Interviewer: A tryptophan, the only one in the target, shares this binding site with many acidic side chains. The target is an FCP1 homology domain-containing protein from unclassified Bacillota.

The target sequence is: MINNIIFLDIDGVLNSDKYFSSIEDKEDTYTDPVAKLLLDIDMTKVKLLLKVVRISHAKIVISSTWRRMKLYPSIKEALINIGLPIVGETPFLEGQRGEEIRAYLADNQVDNFCIIDDEVFKDYQELEDNLIKTNFYQDGLTKEHANEVVKRLSK

The starting minibinder is: KKTAKEKLKEAYEEAKARIDALVSSSSLAPLKKSSLRAVKHTYRMGLLFFDDDDDDDDDDDDDDKAALAIVKRKLERAVRVVKEAQ

The predicted pose of the binder on its target:
């Protein structure tokens, strides 16, 4: 079995400025804290990611700062129930994203991987070769990004 | 001494004021709005890192310092995006 991993950021990937602009009038309609936080996730992007993981037989490892929030376990459970194959999180090393991803790679069986992130962290270095860079100020995750992930994980 | 939440609020208000103060042409108004949304989102997420009653021992928590540094970097990015587009 080939272990294909997607290291997934959330902000600027599963949401964007365009998305937040589109939901501004809905932000006050929810009282449940988990529902309010889930509203920050664009479900059209979740659907796009579901296609990627199905085609690539990939699993998801969360690298996002979202993994540090006290409500994260509830968010993780909701995303798993939708169908995202979340198998873990990168360890927290003070937000040094490249080192956090390297630590996961050192301790786990990973044959191929991509990183989906809207930032290029200083400590990525050679990991930039695995980066699919999105943009919070545009659309976040796009069909074109998804196609590139499928291509890179098919090696 | 300031708590992590007070430091977060100050960083948020400073970033917002810096974006509001940048020269606004009609072509830059959408970008300023976008960066203000990014700042607002970053602030909301930053509040989710800290406990409601963590006023007394925040100075020594390495997790709070790292979380605050992440939030400040994101706030600075939002300011820089508008500044560099001028």
């Amino acid at each position: 079995m080939i272990n294909n991993i997607i290291f997934l950021d959330i902000d600027g990937v599963l949401n964007s400025d365009k998305y937040f602009s589109s939901i501004e009038d809905k932000e006050d309609t929810y009282t449940d804290p988990v529902a309010k936080l889930l509203l920050d996730i664009d479900m059209t992007k979740v659907k796009l990611l579901l296609k990627v993981v199905r085609i690539s037989h990939a699993k998801i490892v969360i690298s996002s700062t979202w993994r540090r929030m006290k409500l994260y376990p509830s968010i993780k459970e909701a995303l798993i129930n939708i169908g995202l194959p979340i198998v873990g999180e990168t360890p927290f090393l003070e937000g040094q994203r490249g080192e956090e991803i390297r630590a996961y790679l050192a301790d786990n069986q990973v044959d191929n991987f991509c990183i989906i992130d809207d930032e290029v962290f200083k400590d990525y270095q050679e990991l930039e070769d695995n980066l699919i860079k999105t943009n919070f100020y545009q659309d976040g995750l796009t069909k074109e990004h998804a196609n590139e992930v499928v291509k890179r994980l098919s090696k | 001494k300031k708590t992590a939440k007070e430091k977060l609020k100050e960083a948020y208000e400073e970033a917002k004021a810096r974006i509001d103060a940048l020269v606004s042409s009609s072509s830059l108004a959408p970008l300023k709005k976008s960066s203000l949304r990014a700042v607002k989102h970053t602030y909301r997420m930053g509040l989710l890192f800290f406990d409601d009653d963590d006023d007394d021992d925040d100075d020594d928590d390495d997790d709070d310092k790292a979380a605050l540094a992440i939030v400040k970097r994101k706030l600075e990015r939002a300011v820089r995006v508008v500044k560099e587009a001028q």

What kind of evidence do we have?

Designer: Every structure and every shift in binding here is computed, not measured. Each design is compared with the baseline, the best one so far.

Interviewer: The binder's Arg37, in helix 2, forms salt bridges with the target's Asp17 and Glu24 and rests against Phe20 and Ser21. Does Arg37Lys reduce binding?

Designer: Yes, it is predicted to, and no reliable bound pose emerges. Lysine keeps the charge, but probably cannot span the acids as arginine's broad guanidinium group does.

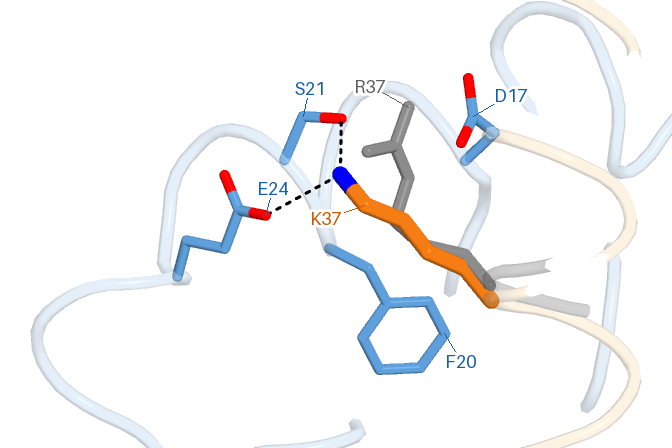
Arg37Lys beside the target's Asp17, Phe20, Ser21 and Glu24, with the old side chain gray, the new one orange and target residues blue. Each close-up shows one of several predicted models, with close polar atoms joined by dashes; only those that persist from model to model count as bonds in the text.

Interviewer: The binder's Ser34 hydrogen-bonds to the target's Asp17 and touches Tyr137, while Arg77, in helix 3, pairs with Asp118 and Glu119. How does Ser34Asn with Arg77Ala compare with the baseline?

Designer: Predicted binding is far weaker, with no trustworthy pose. Alanine cannot make salt bridges, and asparagine may crowd the serine's spot, but either mutation could be responsible.

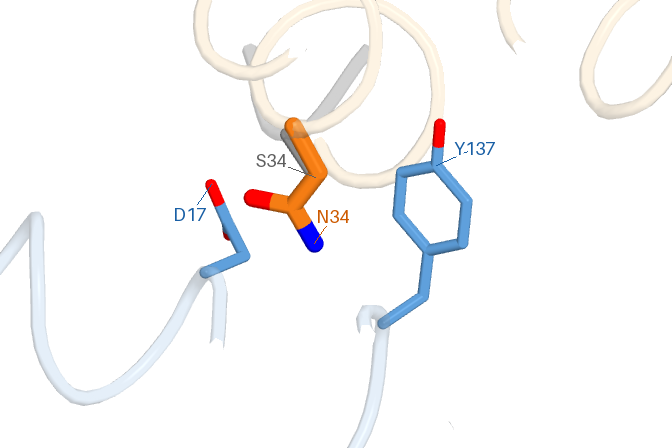
Ser34Asn with the target's Asp17 and Tyr137.

Interviewer: The binder's Met45, in helix 2, lies against the target's Trp66 and Met69. Any benefit from Met45Tyr?

Designer: None; it is a predicted liability. Tyrosine keeps that packing and hydrogen-bonds to Thr65 and the Trp66 backbone, but the binder's His41 loses hold of the target's Asp11. The rigid ring may fit less well than its new bonds suggest.

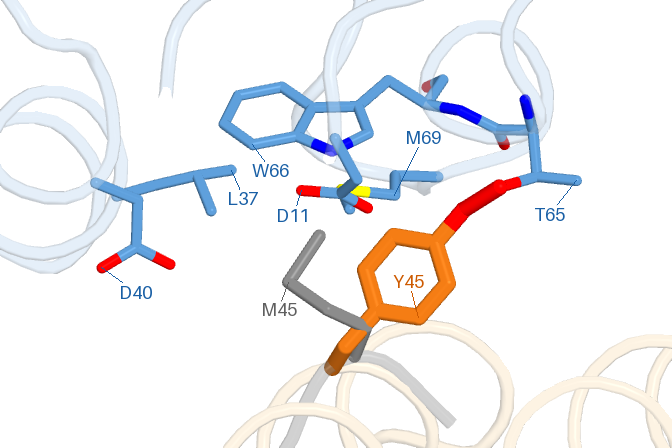
Met45Tyr among the target's Asp11, Thr65, Trp66 and Met69.

Interviewer: In binder helix 3, Ile70 sits on the target's Thr65 and Phe92, and Ala78 grazes Tyr137. Does binding survive Ile70Lys with Ala78Met intact?

Designer: No, it is expected to weaken sharply, and the pose becomes uncertain. Lysine might be repelled by the target's Arg97, or methionine might be too large; this pair cannot tell us which.

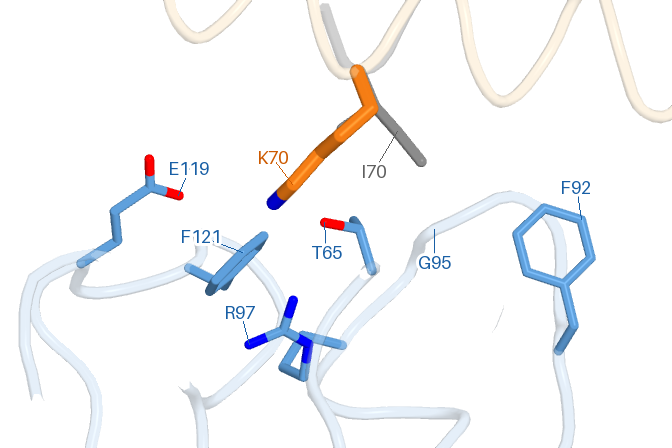
Ile70Lys near the target's Thr65, Phe92 and Arg97.

Interviewer: The binder's His41 hydrogen-bonds to the target's Asp11 and touches Phe20 and Asp40. With His41Phe, would the complex be more or less stable?

Designer: Less stable, by prediction. Phenylalanine still meets Asp11 and Phe20, but without the hydrogen bond or the Asp40 contact. A polar ring likely suits these acidic surroundings better.

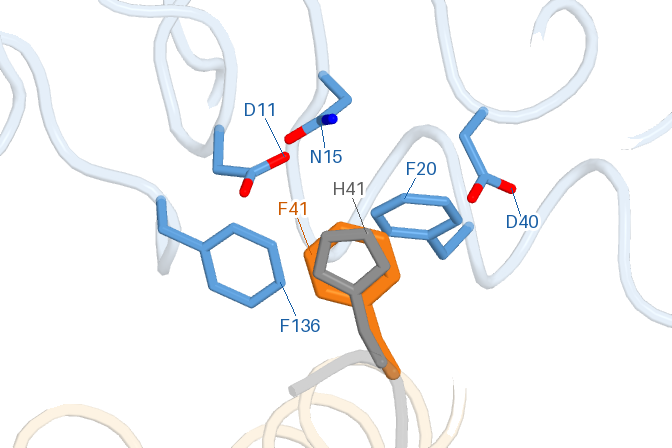
His41Phe with the target's Asp11, Phe20 and Asp40.

Interviewer: The binder's Ala66 touches the target's Phe92, and Ala78 only brushes Tyr137. Is Ala66Val with Ala78Val worth it?

Designer: Not for binding; no real change is expected. The valines make the same contacts as the alanines. Elsewhere, the binder's Lys74 gains a salt bridge to the target's Asp11 while Asp63 loses one to the target's Arg68, so the shifts may cancel.

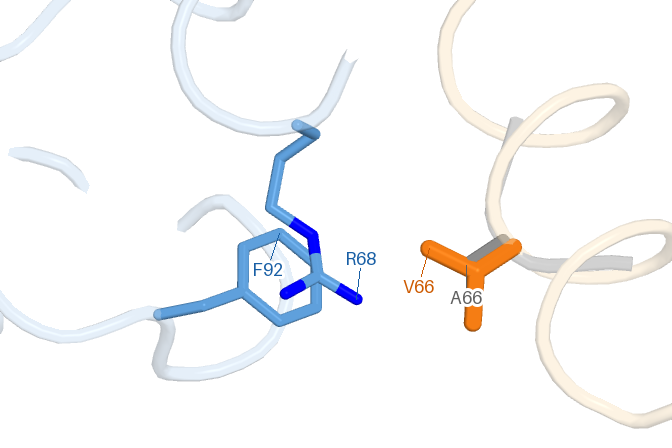
Ala66Val by the target's Arg68 and Phe92, with the old binder overlaid on the new pose.

Interviewer: Back to the binder's Met45, against the target's Trp66 and Met69. Does Met45Arg reduce binding?

Designer: No, predicted binding increases, and this becomes the baseline. Arginine keeps that packing, adds Leu37 and forms salt bridges with Asp11 and Asp40, although the binder's His41 lets go of Asp11. Its flexible stem seems to replace methionine while its charged tip reaches the acids.

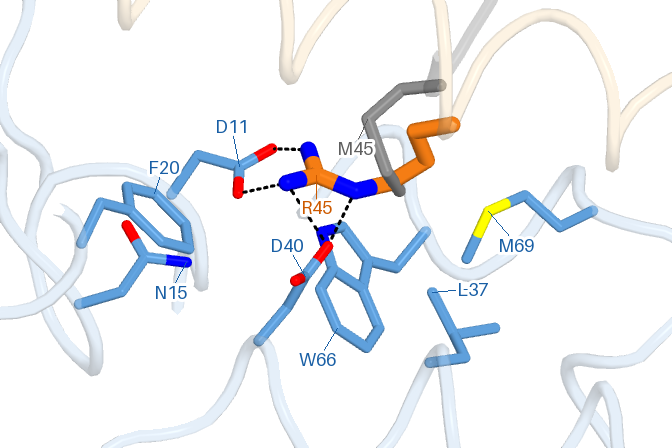
Met45Arg among the target's Asp11, Leu37, Asp40, Trp66 and Met69.

Interviewer: The binder's Ile70 packs against the target's Thr65 and Phe92. How does Ile70Glu compare with the baseline?

Designer: It is modelled to bind about equally well. Glutamate keeps Thr65, leaves Phe92 and comes close to the target's like-charged Glu119. Those contacts don't explain the tolerance, but isoleucine appears dispensable. The baseline stays.

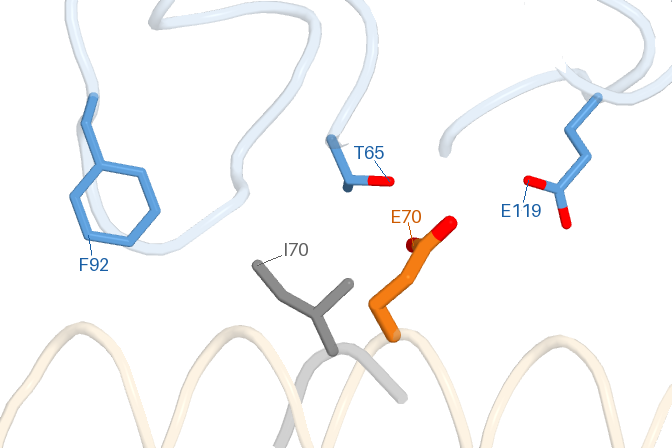
Ile70Glu with the target's Thr65, Phe92 and Glu119.

Interviewer: The binder's Arg45 bridges the target's Asp11 and Asp40 and leans on Leu37, Trp66 and Met69. Any benefit from Arg45Ser?

Designer: No predicted benefit, and no harm. Serine hardly reaches Asp40 and Met69, while the binder's Lys74 gains a hydrogen bond to the target's Thr65. Arg45 stays, but its salt bridges look optional, so they may not be why it beats methionine.

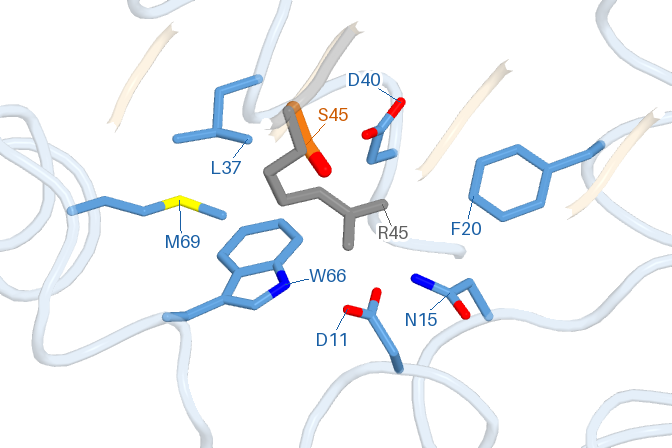
Arg45Ser near the target's Asp11, Asp40, Trp66 and Met69.

Interviewer: The binder's Arg37 still pairs with the target's Asp17 and Glu24, beside Phe20. Does binding survive Arg37Phe intact?

Designer: No, it drops steeply in the prediction, leaving no dependable pose. An uncharged ring cannot pair with either acid. Since lysine also falls short, this spot seems to need arginine's shape as well as its charge.

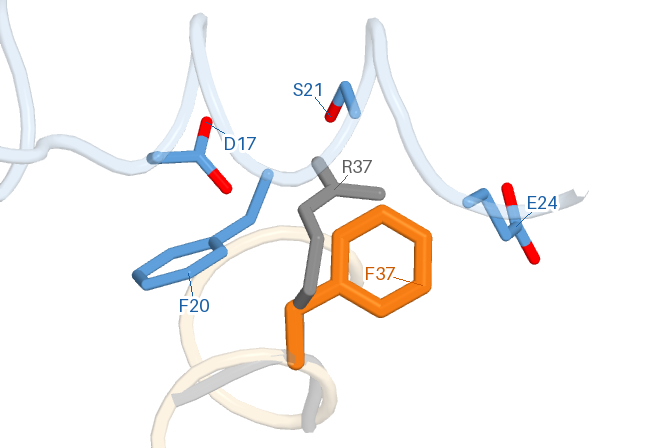
Arg37Phe with the target's Asp17, Phe20, Ser21 and Glu24.

Interviewer: In binder helix 2, Leu31 skims the target's Tyr137, and Phe49 lies against Arg68 and Met69. Would Leu31Ala with Phe49Tyr make the complex more or less stable?

Designer: Much less stable, as computed, with no convincing pose. The added hydroxyl may fit badly, or trimming the leucine may loosen the binder's fold. Neither mutation is tested alone.

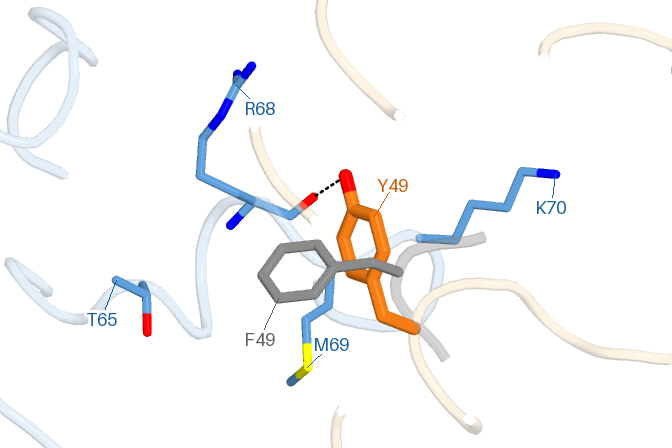
Phe49Tyr beside the target's Thr65, Arg68, Met69 and Lys70.

Interviewer: In this baseline the binder's Lys74, in helix 3, has a salt bridge to the target's Asp11. Is Lys74Asn worth it?

Designer: Probably not; binding is predicted to fall. Asparagine finds no lasting partner, presumably because it is too short and lacks the charge to engage the acid.

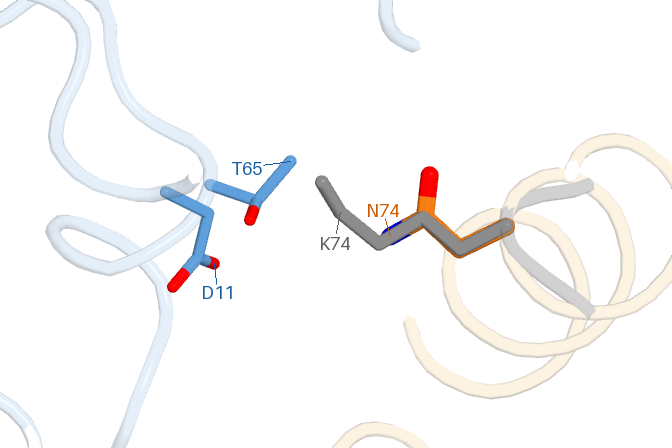
Lys74Asn with the target's Asp11 and Thr65.

Interviewer: The binder's Lys40 pairs with the target's Glu27, and Lys74 with Asp11. Does Lys40Arg with Lys74Pro reduce binding?

Designer: Yes, the prediction is weaker. Arg40 keeps the Glu27 salt bridge, whereas Pro74 makes no stable contact and could distort helix 3. Proline is the likelier cause, given the asparagine result, though this design doesn't isolate it.

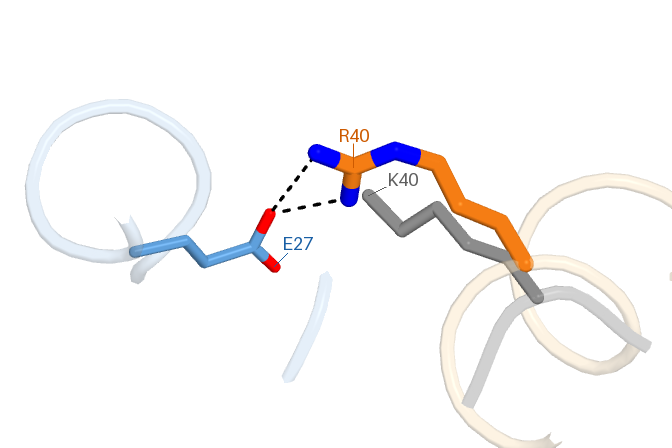
Lys40Arg with the target's Glu27.

Interviewer: The binder's Leu48, late in helix 2, touches the target's Leu37. How does Leu48Gly compare with the baseline?

Designer: It is predicted to bind far more tightly and becomes the baseline. Gly48 makes a backbone-to-backbone hydrogen bond with the target's Lys70. The binder's Ser35 also gains a hydrogen bond to Tyr137, and Phe49 reaches Thr65 as Ile70 leaves it. Removing the side chain probably lets the backbones approach and the helix settle.

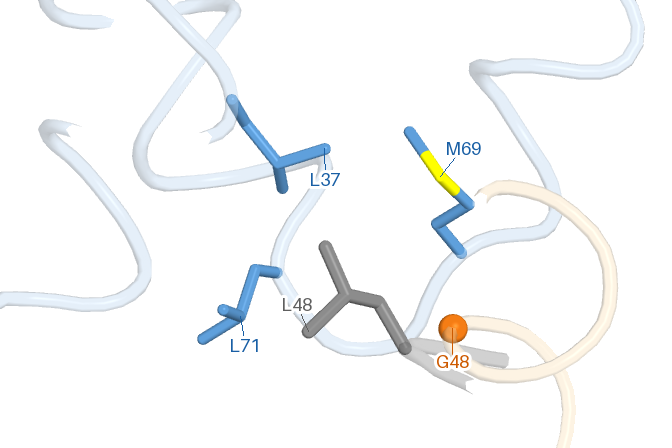
Leu48Gly near the target's Leu37, Met69 and Leu71.

Interviewer: The binder's Arg44 forms a salt bridge with the target's Asp40. Any benefit from Arg44Tyr?

Designer: None; the model makes it a liability. Tyrosine holds no consistent contact with the target, so the likely cost is a charge pair lost with nothing to replace it.

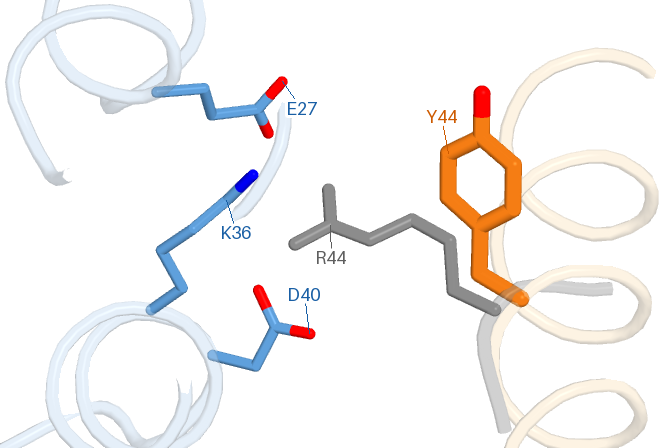
Arg44Tyr with the target's Glu27, Lys36 and Asp40.

Interviewer: The binder's Arg45 bridges the target's Asp11 and Asp40, and Asp51, in a binder loop, just grazes the target's Lys70. Does binding survive Arg45Leu with Asp51Glu intact?

Designer: No, a large loss is predicted. Leucine touches Trp66 and Met69 but leaves the acids, and Glu51 has no regular partner. Serine manages without those salt bridges, so their loss alone is a poor explanation. A greasy side chain beside the acids may be unfavorable, or the loop mutation may contribute.

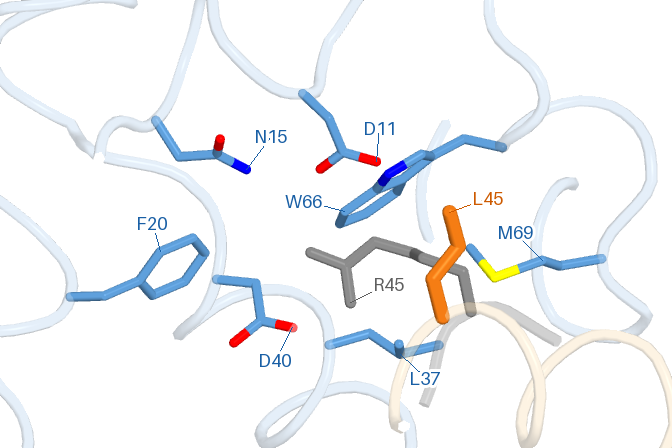
Arg45Leu among the target's Asp11, Asp40, Trp66 and Met69.

Interviewer: The binder's Ala38, in helix 2, touches the target's Phe136, and Ala67, in helix 3, has no persistent contact. Would Ala38Arg with Ala67Asn make the complex more or less stable?

Designer: More stable, by prediction, so both carry forward. Arg38 lies along Phe136 and Tyr137 and forms a salt bridge with Asp118, while Asn67 hydrogen-bonds to Arg68. Either could supply the gain, which comes despite the binder's Lys74 losing a salt bridge to the target's Glu119 and nearing the like-charged Arg97.

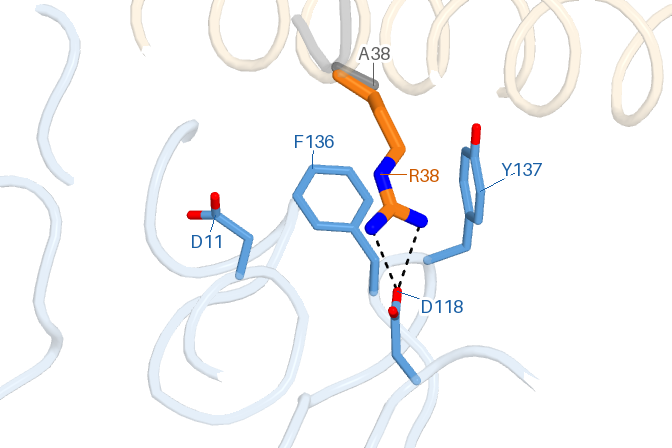
Ala38Arg with the target's Asp11, Asp118, Phe136 and Tyr137.

Interviewer: Which design comes out best overall?

Designer: That one, combining Ala38Arg, Met45Arg, Leu48Gly and Ala67Asn. Its modelled interface is confident, and its predicted binding is far better than the starting design's.

Its sequence is: KKTAKEKLKEAYEEAKARIDALVSSSSLAPLKKSSLRRVKHTYRRGLGFFDDDDDDDDDDDDDDKANLAIVKRKLERAVRVVKEAQ

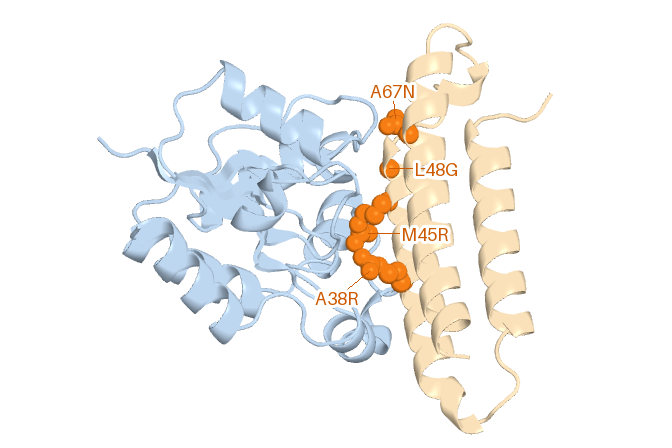
The whole final complex, with the target pale blue, the binder pale orange and side chains that differ from the start as orange spheres.

Interviewer: So what does this target want from a binder?

Designer: The predictions favor long, positive side chains facing its acids. On binder helix 2, that means arginine at 37 for Asp17 and Glu24, arginine at 44 for Asp40, and lysine at 40 for Glu27. On helix 3, Arg73 and Arg77 meet Glu119, with Arg77 also reaching Asp118, though neither is tested alone. Lysine is preferred at 74, although its contacts shift between designs.

They also favor glycine at binder position 48, the largest predicted gain, along with histidine at 41 and arginine or serine at 45. Arg38 and Asn67 are supported as a pair. Ser34 and Phe49 are sensible to keep, though they only change alongside other mutations, while position 70 accepts glutamate.

They argue against lysine at 37, against aromatic replacements at 37, 41, 44 and 45, and against shortening Lys74. Extra contacts alone are a poor guide: tyrosine at 45 adds hydrogen bonds, yet its predicted binding falls.